The binder, an antibody Fv, covered a largely helical surface of a transcriptional regulator with an XRE-family HTH domain from Sphingobacteriaceae. Acidic and basic side chains lay there beside a small hydrophobic patch. All structures and binding effects were predicted computationally, and none was measured.

Target sequence: MKIVYQSTYQLIGNNIKRLRKEQGLSQEELANRCERIDRSKISDIENAKEDFMLSTLLEVCAALDQELSVVCSLPSPKATHE

Starting design: VH: QVQLTESGPGLVAPSQSLSITCTVSGFSLSFNFMHWVRQPPGKGLEWLVVIGVLGDTYYNSALKSRLSISKDNSKSQVFLKMNSLQTDDTAMYYCARDYSMSYWGQGTTLTVSS VL: DIELTQSPATLSVTPGDSVSLSCRASQSIKKEFHWYQQKSHESPRLLIKYASKLNSGIPSRFSGSGSGTDFTLSINSVETEDFGMYFCQQSLGYPRTFGGGTKLEIK

Numbering is sequential along each chain. Binder residues are marked heavy or light, and unmarked residues belong to the target. Initially, heavy CDR-H1 rested on L58 and A62, CDR-H2 met the loop bearing E35 and R36, and CDR-H3 reached R33 and D65. The light chain touched E22, Q23, E29, R33 and D65. Each mutant was built on and compared with the template, the best design so far.

## Heavy V53T and S100K

The predicted outcome of heavy V53T with S100K was a large loss of binding. Heavy V53 had made a backbone hydrogen bond to E35, and heavy S100 had hydrogen-bonded to D65. The mutant could not be placed reliably, leaving the cause unresolved.

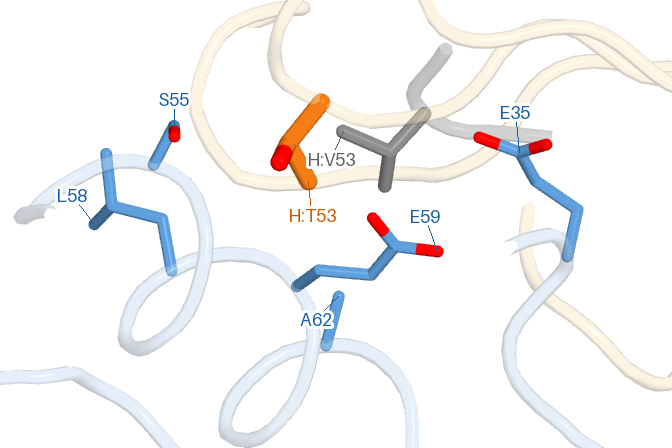
Heavy V53T near target E35 and E59, with old side chains gray, new ones orange and target residues blue. The close-ups each come from a single predicted structure, whose polar contacts are dashed; some don't hold up in repeat predictions, and the text doesn't count them.

## Heavy Y99F and light E32Q

As a result of heavy Y99F and light E32Q, predicted affinity fell sharply. The substitutions removed a hydroxyl and a charge from residues that had held R33 by a hydrogen bond and a salt bridge, respectively. Weakening both together may have been costly, but no dependable complex emerged to confirm this.

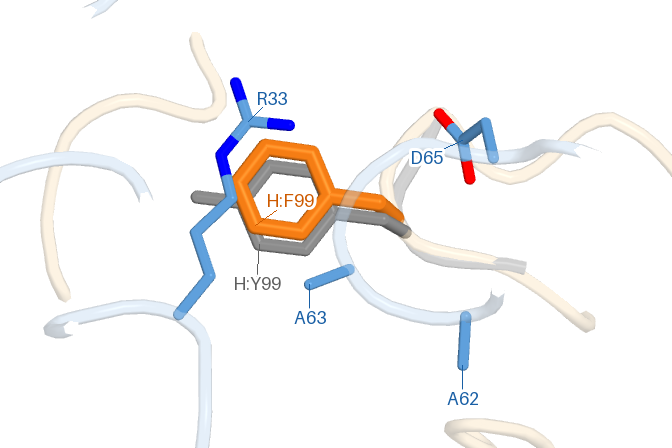
Heavy Y99F laid onto the template's pose, near target R33 and D65.

## Heavy L54F and D56K

With heavy L54F and D56K, predicted binding improved greatly, and this mutant became the template. The phenylalanine packed on E35, R36 and E59, as leucine had. The lysine gave up a salt bridge to R36 but removed a negative charge beside E35. Broader packing and relieved repulsion were both plausible contributors.

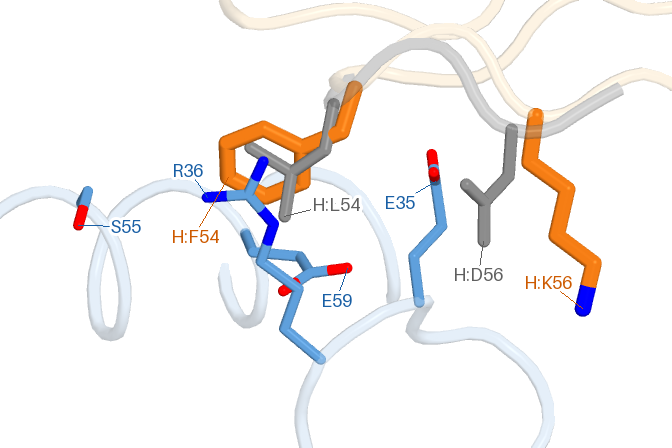
Heavy L54F and D56K beside target E35, R36 and E59.

## Heavy F33N

Relative to the template, heavy F33N was computed to be far worse. The ring had packed on A62, whereas asparagine made no lasting contact. A small polar amide presumably could not cover this hydrophobic spot.

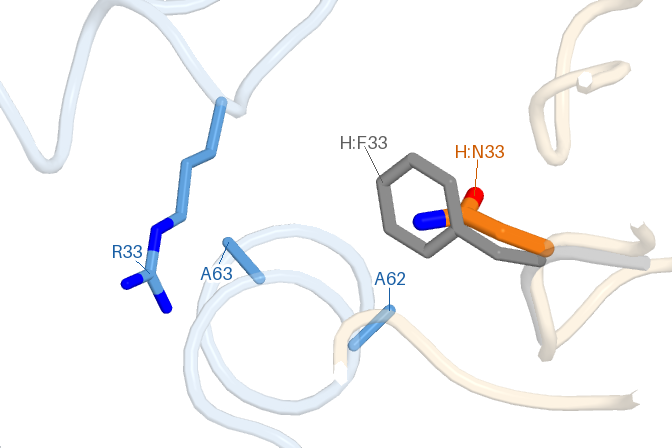
Heavy F33N near target A62 and A63.

## Heavy F54E

Heavy F54E was expected to weaken binding. Glutamate gained a salt bridge to R36 but stopped packing on E59, and heavy V53 lost its backbone bond to E35. Repulsion from nearby E59 probably helped cancel the new attraction.

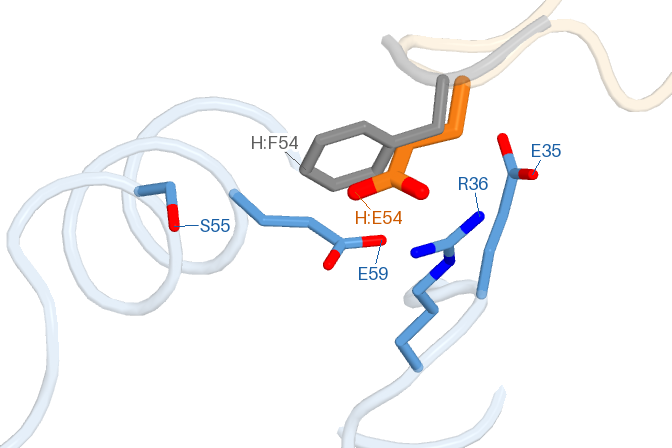
Heavy F54E among target E35, R36 and E59.

## Light K30S

The modelled outcome of light K30S was a loss of binding. Lysine had packed on E29 and formed a salt bridge with it. Serine, short and neutral, did neither, suggesting that the charge pair mattered.

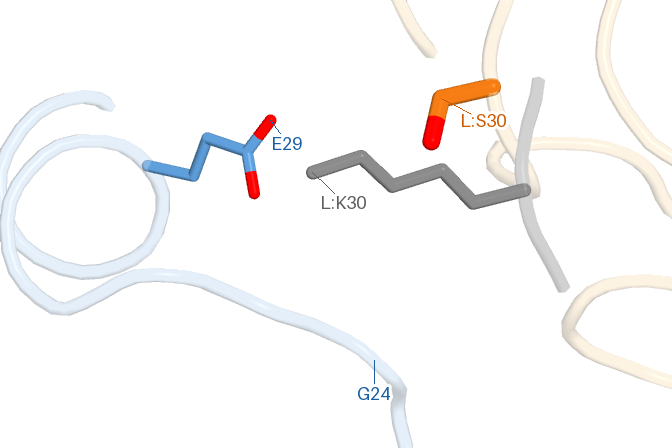
Light K30S near target E29.

## Heavy F33T and S100D, light L54I

After heavy F33T, heavy S100D and light L54I, much predicted affinity was lost, and the binding mode was uncertain. Threonine replaced the ring on A62, and aspartate put an acid where serine had bonded to acidic D65. Either could have hurt, while light L54 had been out of steady contact.

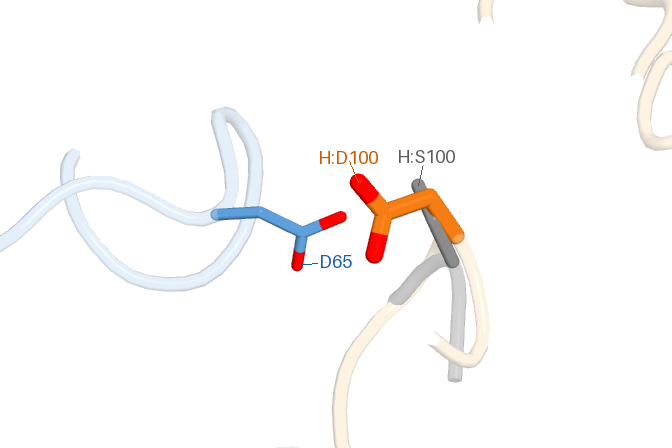
Heavy S100D beside target D65.

## Heavy F33L and light S56D

With heavy F33L and light S56D, predicted binding suffered badly. Leucine only grazed A62, and light position 56 stayed off the target. Although the substitutions were not separated, this hinted that hydrophobicity could not replace the ring's size and shape.

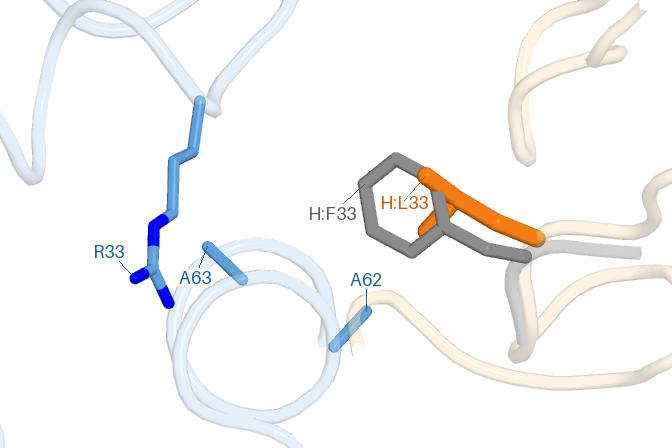
Heavy F33L near target A62 and A63.

## Heavy Y99F and S100T, light K31L

The mutant carrying heavy Y99F, heavy S100T and light K31L was computed to be better and became the template. Phenylalanine kept the packing on R33 and backbone bond to D65; in the outgoing template, tyrosine had no longer hydrogen-bonded to R33. Threonine preserved serine's bonds to D65, and leucine merely brushed Q23 and G24. These similar contacts did not explain the gain.

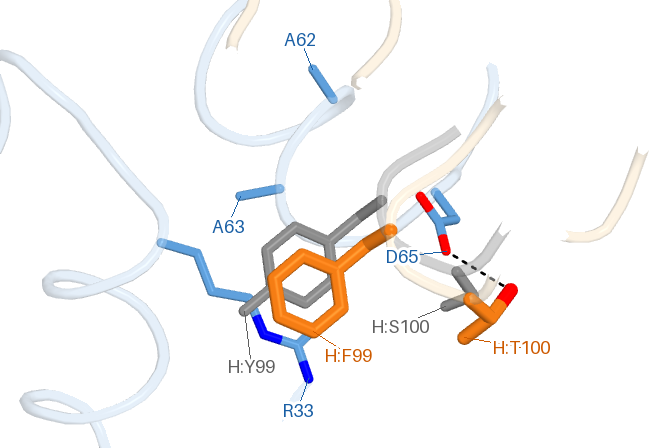
Heavy Y99F and S100T near target R33 and D65.

## Heavy F33A and F99Y

Heavy F33A with F99Y was expected to weaken binding severely, and yielded no trustworthy pose. Heavy F33 had by now packed on R33, A62 and A63. Since earlier templates had tolerated tyrosine at heavy 99, truncation to alanine was the likelier cause.

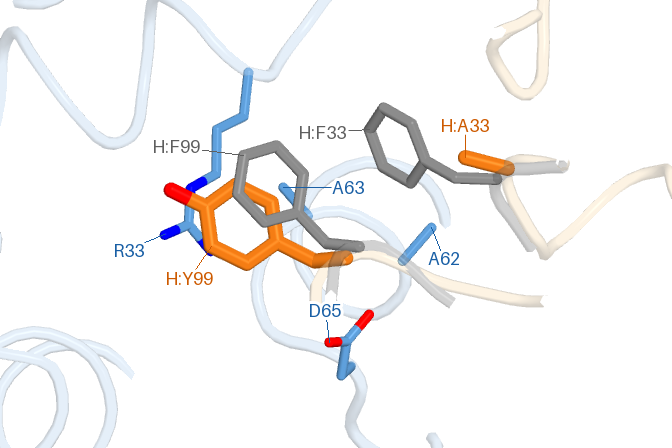
Heavy F33A and F99Y laid onto the template's pose, near target R33, A62 and A63.

## Heavy G52N, F54N and F99E

The predicted outcome of heavy G52N, F54N and F99E was a large loss of binding. Polar groups replaced the rings lying on E35, R36 and E59 and on R33, while a side chain appeared where glycine had skirted E35. Without a credible complex, their effects could not be distinguished.

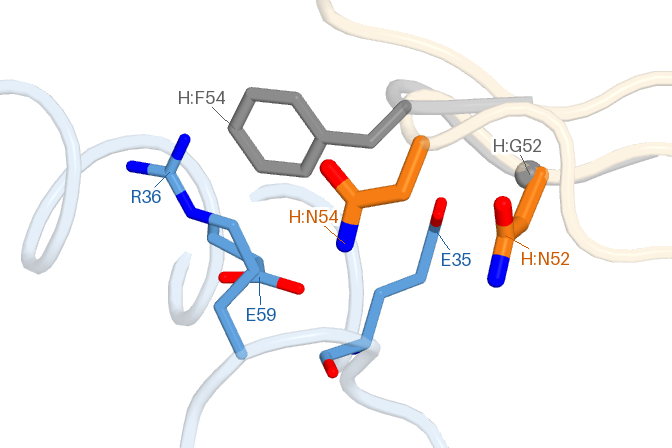
Heavy G52N and F54N laid onto the template's pose, near target E35, R36 and E59.

## Light Y50G

As a result of light Y50G, predicted affinity was essentially neither gained nor lost, and the template was kept. Tyrosine had packed on Q23 and hydrogen-bonded to Q23 and R33, whereas glycine made no steady contact. Those interactions evidently added little net benefit.

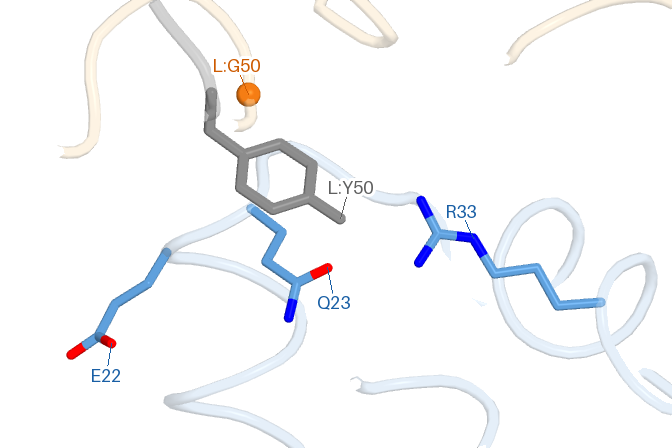
Light Y50G near target Q23 and R33.

## Heavy K56F

With heavy K56F, modelled binding suffered greatly. Both residues packed on E35 and bonded to it through the backbone, so the contacts did not account for the difference. Lysine's positive charge may have complemented this acidic site even without a salt bridge.

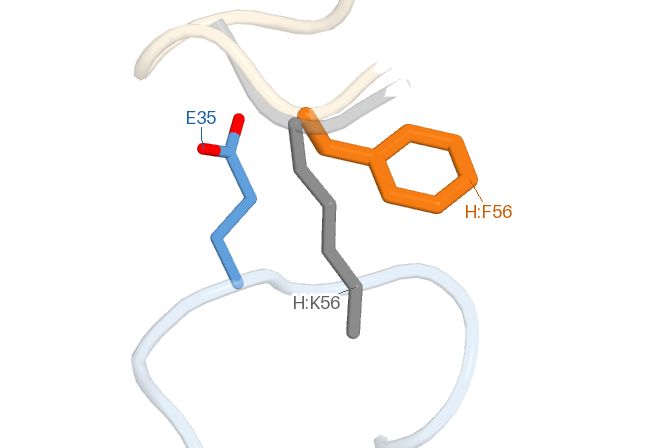
Heavy K56F beside target E35.

## Light E32Q

Light E32Q was computed to be better than the template and was carried forward. Glutamate had packed on L25 and formed a salt bridge with R33; glutamine hydrogen-bonded to R33 and the backbone of Q23. An amide can donate to a backbone carbonyl, which a carboxylate cannot, perhaps explaining the gain. Both substitutions of the second mutant were now in the template, so their effects apparently depended on the surrounding sequence.

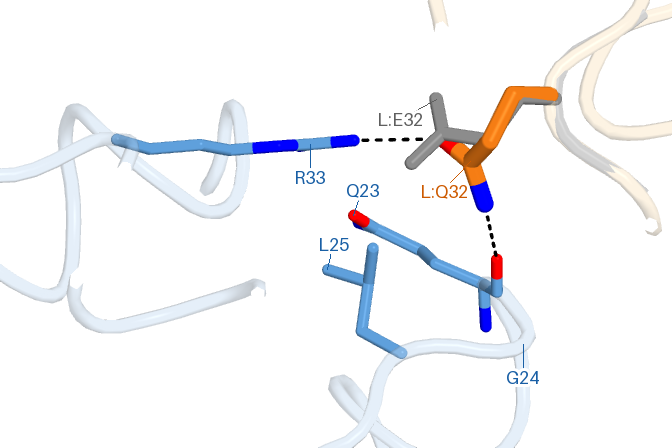
Light E32Q near target Q23, L25 and R33.

## Heavy G52V and F99D, light K49H

Heavy G52V, heavy F99D and light K49H were together expected to weaken binding greatly. Valine packed on E35, but aspartate lost the ring's packing on R33 and the backbone bond to D65. Light position 49, in the framework, remained out of contact. New light-chain contacts with G24, L25 and R33 apparently did not compensate.

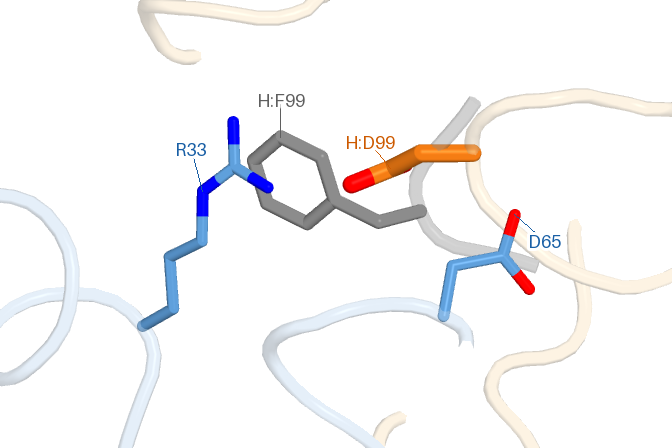
Heavy F99D near target R33 and D65.

## Heavy D98G and light S91A

The predicted outcome of heavy D98G with light S91A was no real change in binding, so neither was retained. Glycine removed both a like charge beside D65 and packing against it, effects that may have cancelled. Heavy R97 gained a salt bridge to E67, and light position 91 had no steady contact before or after.

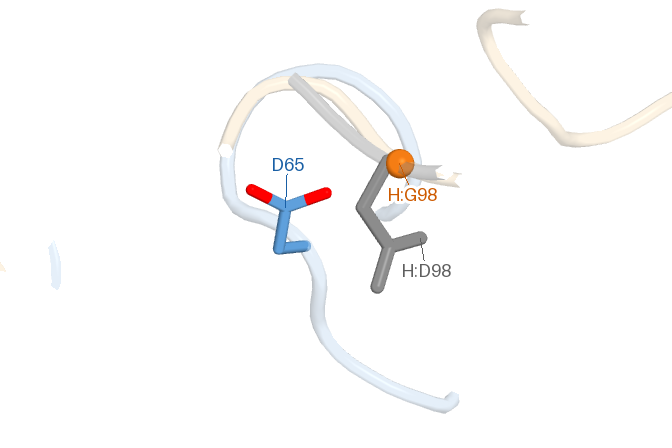
Heavy D98G beside target D65.

## Heavy F99E

As a result of heavy F99E, predicted affinity was lost. Glutamate packed on R33 and formed a salt bridge with it, but the backbone bond to D65 disappeared, as did those from heavy F54 and K56 to E35. Despite new contacts with N32, C34 and E59, the acid seemed to seat the loops less well than the ring.

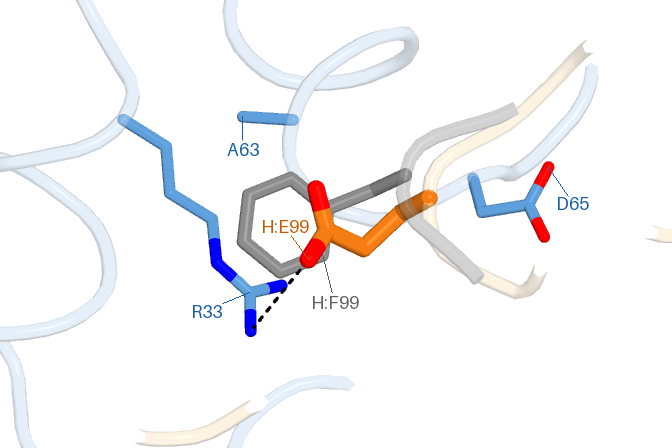
Heavy F99E near target R33 and D65.

## Heavy F54L and K56P, light Y50E

With heavy F54L, heavy K56P and light Y50E, predicted binding suffered severely. The pose shifted, and leucine traded R36 for S55, its backbone bond moving from E35 to E59. Proline, which lacks a backbone NH, scarcely reached E35, while glutamate kept only the packing on Q23. Disruption of CDR-H2 was a plausible, though unisolated, cause.

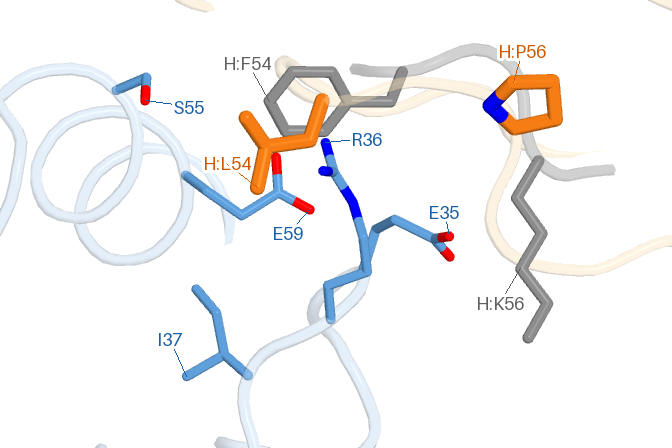
Heavy F54L and K56P near target E35, S55 and E59.

## The resulting design and the target's preferences

The best design carried heavy L54F, D56K, Y99F and S100T with light K31L and E32Q. It was predicted to bind far better than the starting design, through a confidently modelled interface.

Final design: VH: QVQLTESGPGLVAPSQSLSITCTVSGFSLSFNFMHWVRQPPGKGLEWLVVIGVFGKTYYNSALKSRLSISKDNSKSQVFLKMNSLQTDDTAMYYCARDFTMSYWGQGTTLTVSS VL: DIELTQSPATLSVTPGDSVSLSCRASQSIKLQFHWYQQKSHESPRLLIKYASKLNSGIPSRFSGSGSGTDFTLSINSVETEDFGMYFCQQSLGYPRTFGGGTKLEIK

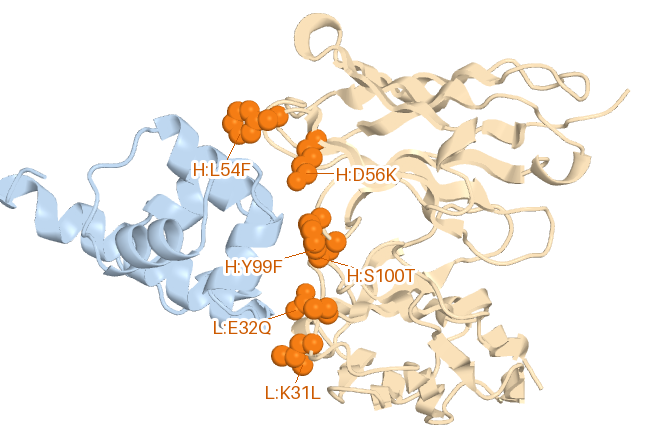
The final complex, with the target pale blue, the binder pale orange and side chains differing from the start as orange spheres.

The predictions favored aromatic rings at three sites: heavy 33 on A62, heavy 54 across E35, R36 and E59, and heavy 99 on R33. They also favored lysine at heavy 56 beside E35 and at light 30 opposite E29, and glutamine at light 32 between Q23 and R33. Every template kept a small hydroxyl residue at heavy 100 against D65, along with backbone bonds from CDR-H2 to E35 and from CDR-H3 to D65. Light Y50 and heavy D98 appeared dispensable.

The predictions argued against shrinking heavy F33, replacing either favored lysine with the neutral residues tried, and putting acids at heavy 54 or 99, where even a new salt bridge to a target arginine did not make up for the lost ring.